Designing a small binder for a Phyllobacterium thioesterase

An exposed β-strand poses a particular chemical problem: its backbone offers hydrogen bonds to almost any partner strand, so recognition depends on the side chains around it. On this Phyllobacterium thioesterase, those include aromatic, aliphatic and polar groups, all of which a 65-residue binder must accommodate. Every structure and binding outcome here is computed, and none has been tested by experiment.

Target sequence: MPEGELYRSAPIAMEKEWIDYNGHLNMAYYNVVFDRGGDEFLAELGFGPTYAAQRRLTIYTAEVHICYVQEIHLDHLVTVTSQLIDFDGKRLHTYNEIIHVDGWVAATSEVLSLHVDMNGPKVVPFPEDVLPKLAFYRDAHAKLGIPARVGKSIGIRRK

Starting binder: MALFEVHITMRLDEDDGEVVFEARLRDADGRTYVLREKSSQADLFAAQAEFFRLVDEFIRELQAQ

Here is the predicted structure of the unmutated complex.
Amino acid sequence: MPEGELYRSAPIAMEKEWIDYNGHLNMAYYNVVFDRGGDEFLAELGFGPTYAAQRRLTIYTAEVHICYVQEIHLDHLVTVTSQLIDFDGKRLHTYNEIIHVDGWVAATSEVLSLHVDMNGPKVVPFPEDVLPKLAFYRDAHAKLGIPARVGKSIGIRRK
Amino acid sequence: MALFEVHITMRLDEDDGEVVFEARLRDADGRTYVLREKSSQADLFAAQAEFFRLVDEFIRELQAQ
């Protein structure tokens, strides 16, 4: 497996409207950046608007832990990396980083997500046809190691 | 460099048909803040979107001080 097999978003530039009067990305807009990059990875896994429209199934955030590590400025360019740490029959555990193109980490987001039937709403198992891709990314990403920030409070508990 | 942490949980209460949202925020000075809301499970997605909006608003207000 090649190095850098974490999913990496397209580059994301800062927008002037996101920058506060001190020249820094407002902390609320870190979540916009995470959403843009994270939506790319969820789409790669087969989830998102088409999945929701066709199956009435979606991914629902049940728990998130965000660390804001370093300030982002208007002239900065970033990517979002996404790592599928774990999954089971109805849950995803992902870890995301906002990384400046020079390599430093600006923020981290660790997420526990549930697979939900929108008609309930209620938590339901993944359809069998999506499981192979989840297993592929979980296994590929595991070879890169578990980030030090992962697993302090969030995770999938098994008996 | 300021360190700021946000921990959000969204708990479904299976028996009551409710969802409970909680955000715990910690700023660089070690001060903690808690936001908590309840909604019906029937409104889950709209309630989640509104809760995230409230958290974002709160963060902006803290940064403006």

The binder pairs its first strand with the target's Ala62–Tyr68 stretch and lays a helix alongside. Each step mutates the reference, meaning the best design so far, and is compared with it.

Step 1. The mutations are p.Gln41Leu, p.Gln48Leu and p.Gln63Leu. Binder Gln41 grazes target Pro121. On the helix, Gln48 rests on target Tyr60 and hydrogen-bonds to the Thr61 backbone, while Gln63 bonds to target Asn26 and the Met27 backbone. The predicted effect is unfavorable for binding, and the set is dropped. The helix leucines touch target Tyr60 and Met27 but cannot make the hydrogen bonds, which probably explains the loss.

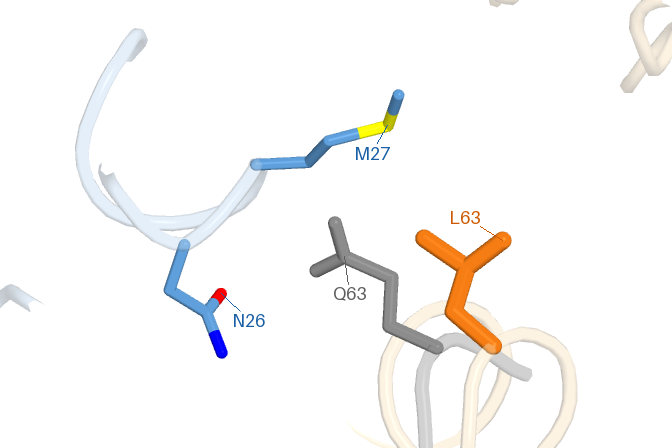
Close-up of p.Gln63Leu beside target Asn26 and Met27, with the old side chain gray, the new one orange and target residues blue. Each close-up shows one of several predicted models, with close polar atoms joined by dashes; the text counts only contacts that most of the models share.

Step 2. The helix receives p.Leu44Ala and p.Asp56Asn. Leu44 lies against target Tyr60 and Pro121; Asp56 touches target Ala28 and bonds to Asn31. With these applied, binding is expected to strengthen, and this becomes the reference. Asn56 keeps the same partners without the charge. Ala44 retains only Tyr60, while binder Met10 gains a backbone bond to that tyrosine and Leu12 reaches it and target Val116. Less bulk may let the strand settle closer, though neither mutation is tested alone.

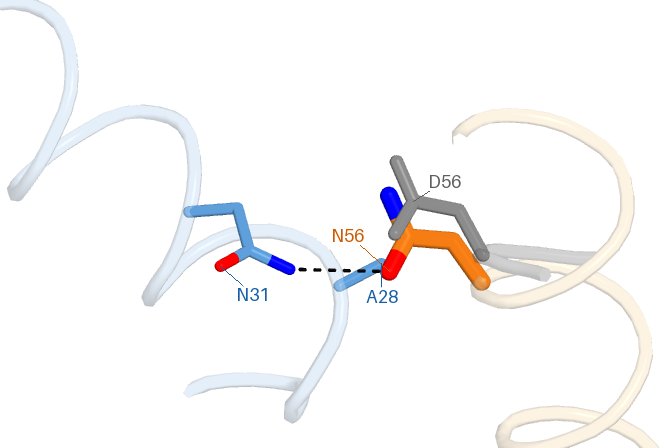
Close-up of p.Asp56Asn with target Ala28 and Asn31.

Step 3. Two loops change, through p.Ala2Leu and p.Gln41Leu. Ala2 brushes target Cys67 and Tyr68, and Gln41 now bonds to the target's Pro121 backbone. The pair leaves the predicted hold tighter and is carried forward. Leu2 covers Cys67 and Leu41 leans on Pro121, both plausible nonpolar matches. Leu41 also appears in step 1, so that setback more likely comes from the helix.

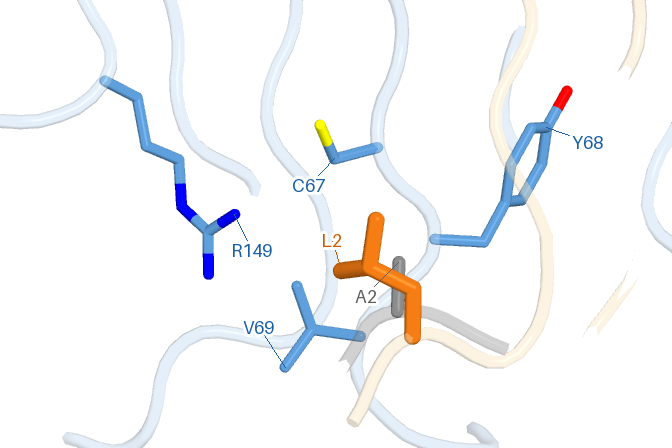
Close-up of p.Ala2Leu with target Cys67, Tyr68, Val69 and Arg149.

Step 4. Next come p.Met10Phe, p.Phe52Ala and p.Arg60Ala. Strand residue Met10 contacts target Thr61 and pairs with Ala62; on the helix, Phe52 skims target Val64 and Arg60 touches target Asn26. When you put these in, predicted affinity rises, giving a new reference. Phe10 keeps the old contacts and adds both side-chain contact and a backbone bond with target Tyr60, while the alanines touch little or nothing. The ring may fill this end of the interface better, but the gain belongs to the trio.

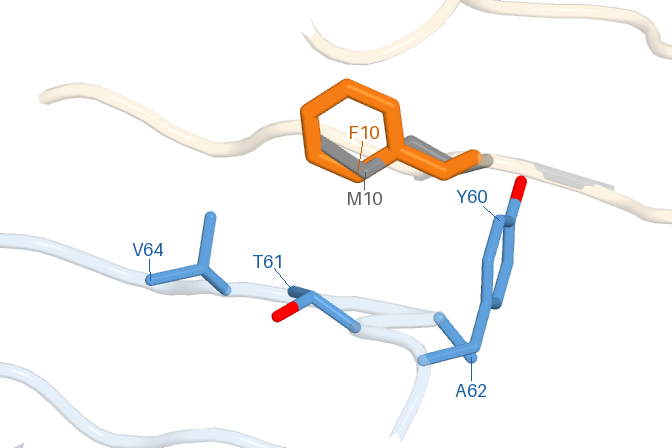
Close-up of p.Met10Phe with target Tyr60, Thr61, Ala62 and Val64.

Step 5. The mutations are p.Ile8Leu and p.Ala42Met. Strand residue Ile8 pairs with and rests on target Val64; loop residue Ala42 hardly reaches target Pro121. The computed effect on binding is unfavorable, so the reference stands. Leu8 keeps Val64 and Met42 adds little, while the backbone bond to target Tyr60 passes from Phe10 to Ala44. The contacts explain little, though β-branched isoleucine generally suits strands better.

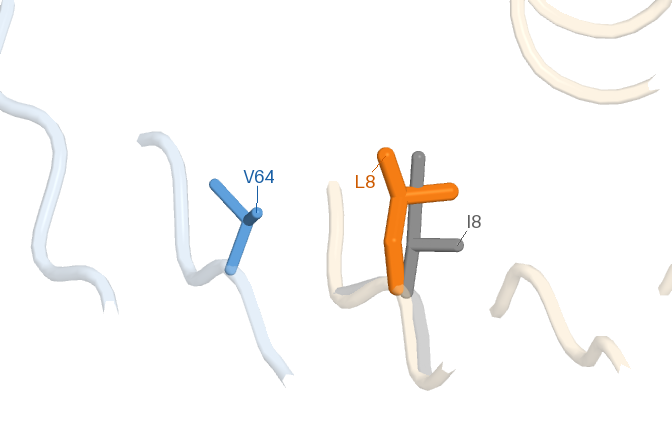
Close-up of p.Ile8Leu with target Val64.

Step 6. Here we apply p.Glu5Asn, p.Leu41Glu and p.Gln65Tyr. Strand residue Glu5 lies against target His65 and hydrogen-bonds to it, Leu41 covers target Pro121, and binder Gln65 has no lasting contact. Binding should weaken sharply, and the variant is discarded. It has no reliable modelled placement, so new contacts are unknown. Removing the acid near histidine and putting a charge near proline are both suspects.

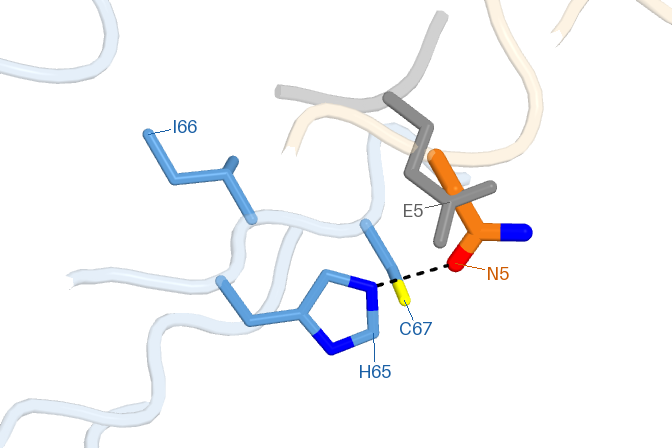
Close-up of p.Glu5Asn with target His65, Ile66 and Cys67.

Step 7. The pair is p.Phe10Val and p.Ala44Phe. Phe10 spans target Tyr60 to Ala62, and Ala44 only grazes Tyr60 and Pro121. The predicted hold becomes much looser, and both are dropped. Phe44 reaches those neighbors, but Val10 keeps only Ala62, binder Gln48 leaves Tyr60, and Glu14 loses its bond to the target's Val123 backbone. A ring on the helix apparently cannot replace one on the strand.

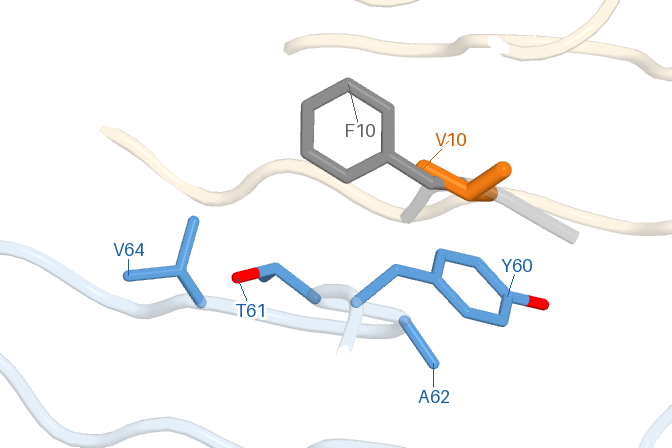
Close-up of p.Phe10Val with target Tyr60, Thr61, Ala62 and Val64.

Step 8. Consider p.Glu5Ala and p.Gln48Phe, at residues that hydrogen-bond to target His65 and the Thr61 backbone, respectively. Predicted affinity falls steeply, and the reference stays. No dependable complex emerges. Neither new side chain can form those bonds, so either could be responsible.

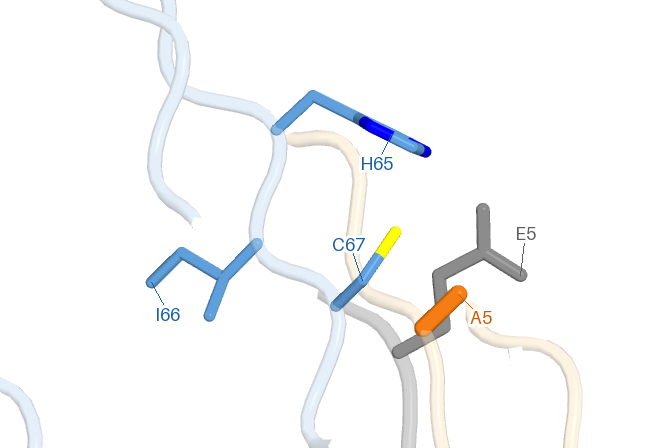
Close-up of p.Glu5Ala with target His65, Ile66 and Cys67.

Step 9. With p.Glu5Ile and p.Ala44Val, we replace the partner of target His65 and the alanine near target Tyr60 and Pro121. The predicted effect is unfavorable, and neither is kept. Val44 touches both neighbors, and Ile5 meets His65 without a hydrogen bond. Binder Leu2 slips off target Cys67 and Leu3 off Met27 and Tyr68, suggesting that the start of the strand shifts.

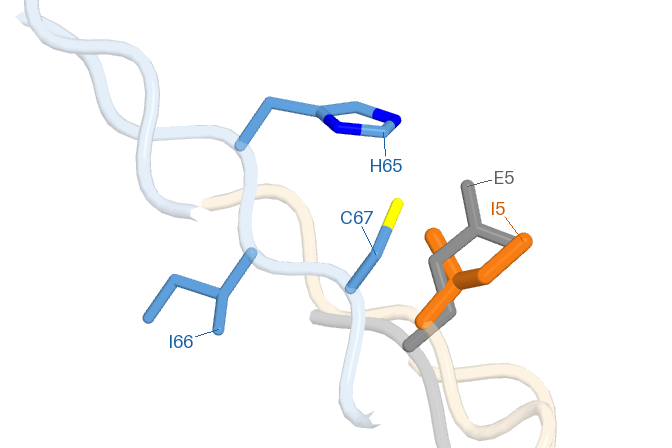
Close-up of p.Glu5Ile with target His65, Ile66 and Cys67.

Step 10. The set is p.Phe4Asn, p.Glu5Lys and p.Ala64Val. Phe4 sits against target Met27 and Tyr68, Glu5 bonds to target His65, and helix residue Ala64 skims target Tyr21. Binding is expected to weaken greatly, so the set is rejected. The binder's placement is uncertain; losing an aromatic ring while reversing the neighboring charge plausibly unseats the strand.

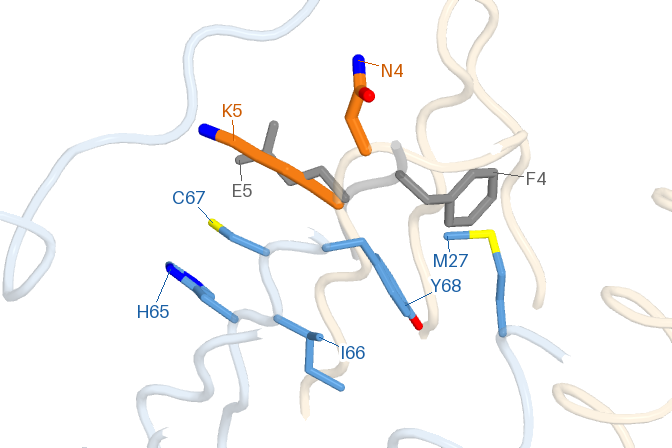
Close-up of p.Glu5Lys and p.Phe4Asn with target Met27 and His65 through Tyr68.

Step 11. Now p.Glu5Asn accompanies p.Gln48Arg, altering the partners of target His65 and of target Tyr60 and Thr61. The modelled hold is far looser, and the reference is unchanged. Arg48 preserves the glutamine's contacts, but Asn5 abandons His65 for Cys67, and binder Leu2 and Leu3 rearrange around target Tyr68. This points toward position 5, without clearing the added positive charge.

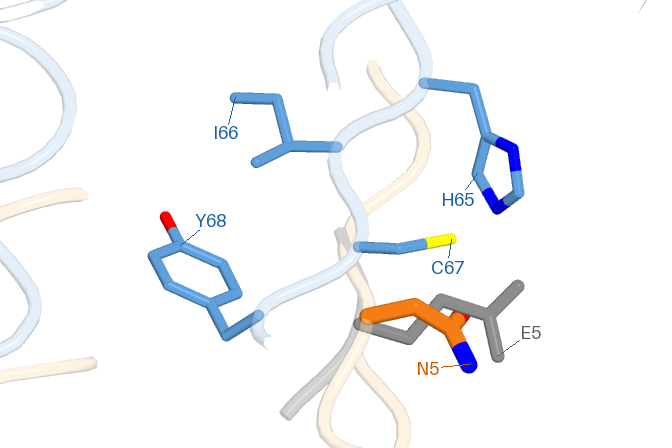
Close-up of p.Glu5Asn with target His65, Ile66, Cys67 and Tyr68.

Step 12. The strand takes p.Phe4Leu and p.Leu12Arg. Phe4 contacts target Met27 and Tyr68, and Leu12 contacts target Tyr60. Computed affinity drops substantially, and both are set aside. Leu4 keeps its partners, but Arg12 finds none; Phe10 loses its bond to Tyr60, and binder Glu14 releases target Lys122 and Val123. Arginine probably disturbs this end of the strand, although the smaller Leu4 may contribute.

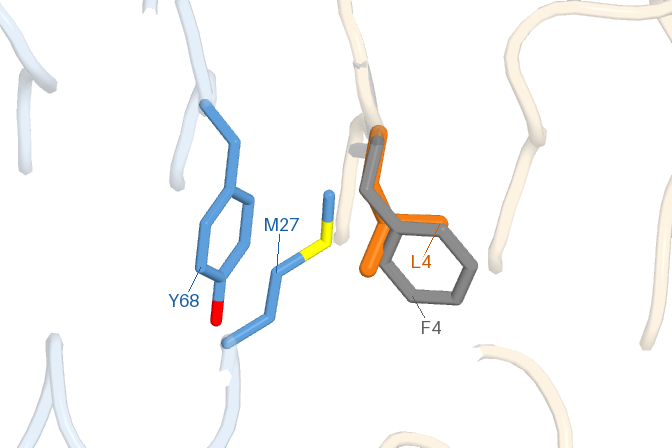
Close-up of p.Phe4Leu with target Met27 and Tyr68.

Step 13. The mutations are p.Glu5Asp, p.Ser40Pro and p.Phe58Lys. Glu5 bonds to target His65, whereas Ser40, on the third strand, and Phe58, on the helix, make no steady target contact. The predicted effect is roughly neutral, so the reference is retained. Asp5 keeps the His65 bond and also touches Cys67; the other two remain off the interface. Set beside the asparagine variants, this suggests that the carboxylate matters more than side-chain length.

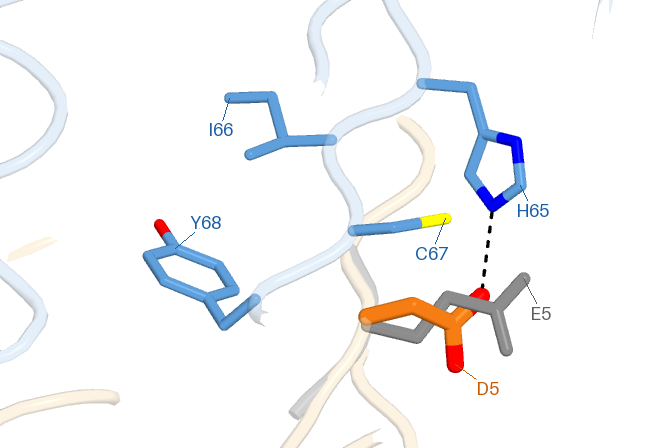
Close-up of p.Glu5Asp with target His65, Ile66, Cys67 and Tyr68.

Step 14. We apply p.Leu3Ala and p.Ile8Gln. Leu3 contacts target Met27 and Tyr68 through Glu71, while Ile8 lies on target Val64. Binding should weaken markedly, and the pair is dropped. Ala3 merely brushes Tyr68, and binder Leu2 leaves target Cys67. Gln8 still pairs with Val64 but offers it a polar neighbor. Lost nonpolar burial is the likely cost.

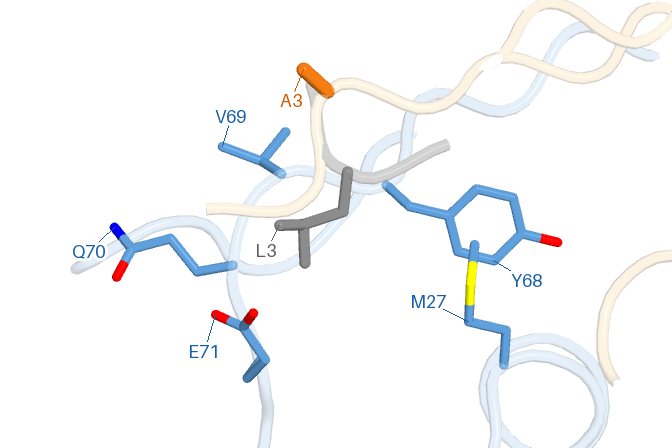
Close-up of p.Leu3Ala with target Met27, Tyr68, Val69, Gln70 and Glu71.

Step 15. Next are p.Thr9Asn and p.Phe45Tyr. Strand residue Thr9 touches target Glu63; helix residue Phe45 nestles among target Thr58, Tyr60, Met118 and Pro121. The predicted hold ends up much looser, and neither is adopted. Tyr45 keeps those neighbors, Asn9 makes only faint contact, and binder Glu14 loses target Lys122 and Val123. A hydroxyl may be costly in this largely nonpolar pocket, or asparagine may weaken the strand.

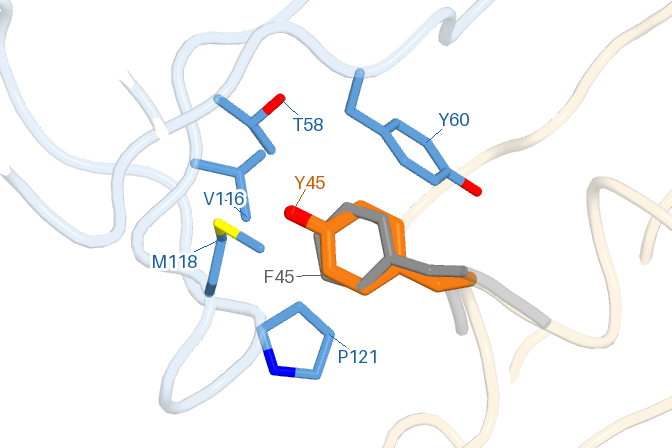
Close-up of p.Phe45Tyr with target Thr58, Tyr60, Val116, Met118 and Pro121.

Step 16. The pair p.Leu2Val and p.Glu5Leu changes the residues facing target Cys67 and His65. Predicted affinity falls a long way, and the reference holds. No trustworthy binding geometry results. Leucine cannot hydrogen-bond to His65, but neither can isoleucine, whose variant suffers less in step 9, so side-chain shape or the shorter Val2 may also matter.

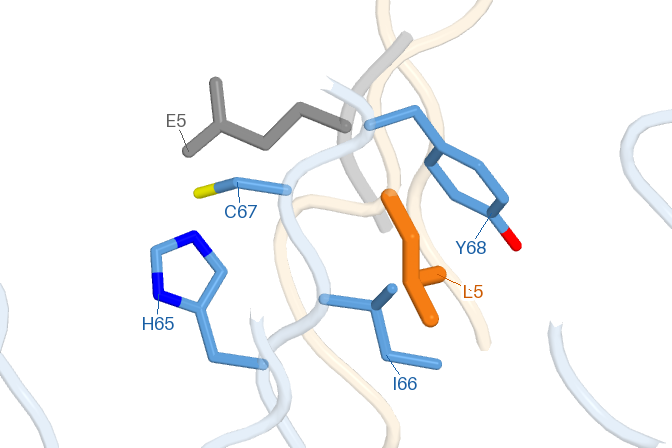
Close-up of p.Glu5Leu, with the variant laid onto the earlier design's pose, beside target His65 through Tyr68.

Step 17. The set is p.Met1Leu, p.Leu3Asn and p.Ala44Leu. Met1 grazes target Val69, Leu3 covers the patch around target Tyr68, and Ala44 skims target Tyr60 and Pro121. The computed effect is strongly unfavorable, and the set is discarded. Leu1 reaches target Gln70 and Leu44 meets both its neighbors, but Asn3 scarcely touches Tyr68 and Leu2 loses target Cys67. As in step 14, giving up Leu3 seems to free the strand's tip.

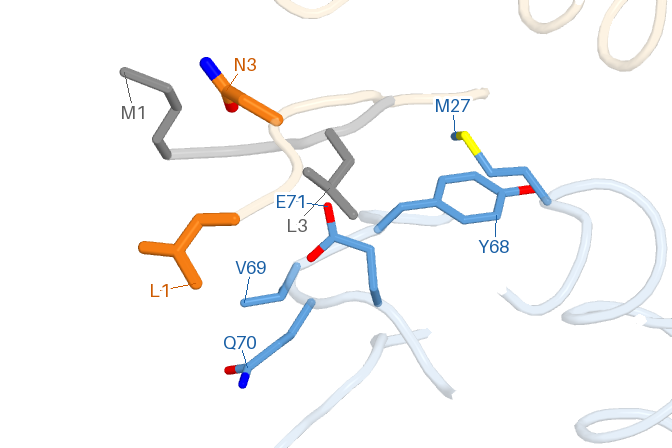
Close-up of p.Leu3Asn and p.Met1Leu with target Met27 and Tyr68 through Glu71.

Step 18. We introduce p.Glu5Arg and p.Leu41Tyr, where the old residues engage target His65 and Pro121. Binding is expected to weaken considerably, and the pair is rejected. Tyr41 keeps Pro121 and adds a bond to its backbone. Arg5 lies along His65 and Cys67 without a hydrogen bond, and binder Leu3 leaves target Met27. The charge reversal is the likelier cause, though it is not isolated.

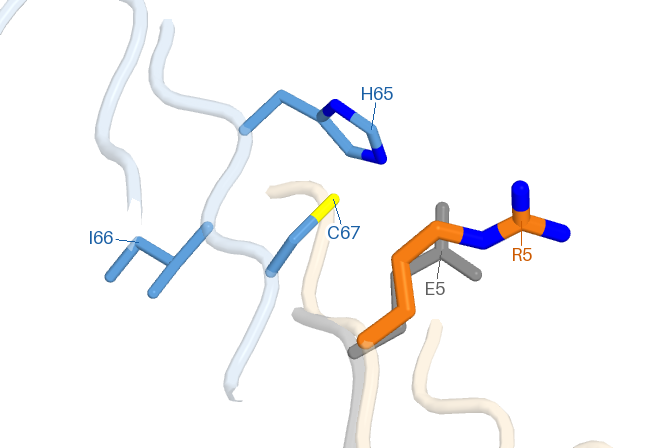
Close-up of p.Glu5Arg with target His65, Ile66 and Cys67.

The best design is the reference from step 4, predicted to bind far better than the start, with a confidently modelled interface. It carries p.Ala2Leu, p.Met10Phe, p.Gln41Leu, p.Leu44Ala, p.Phe52Ala, p.Asp56Asn and p.Arg60Ala.

Final binder: MLLFEVHITFRLDEDDGEVVFEARLRDADGRTYVLREKSSLADAFAAQAEFARLVNEFIAELQAQ

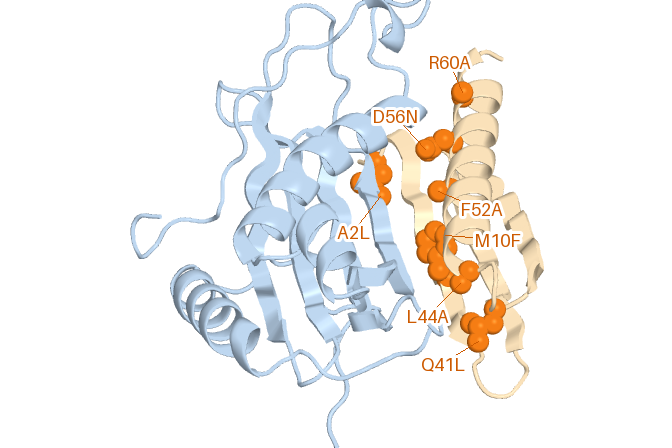
The whole final complex, with the target pale blue, the binder pale orange and side chains that differ from the start as orange spheres.

Because mutations always come in groups, preferences at single positions are inferences. The predictions favor a binder strand paired with target Ala62–Tyr68 and anchored by nonpolar side chains at both ends: Leu2, Leu3 and Phe4 around target Cys67, Tyr68 and Met27, and Phe10 and Leu12 against target Tyr60. Between them, they favor β-branched Ile8 and Thr9 and an acid, Glu or Asp, at position 5 facing target His65.

Beyond the strand, they favor Leu41 and Phe45 near target Pro121, a small residue at 44, and hydrogen-bonding amides at 48, 56 and 63 for the target's Thr61 backbone, Asn31 and Met27 backbone, respectively. They disfavor neutral or positive residues at 5, smaller or polar replacements for the nonpolar anchors, added bulk at 44, and trading the helix's hydrogen bonds for purely nonpolar contact.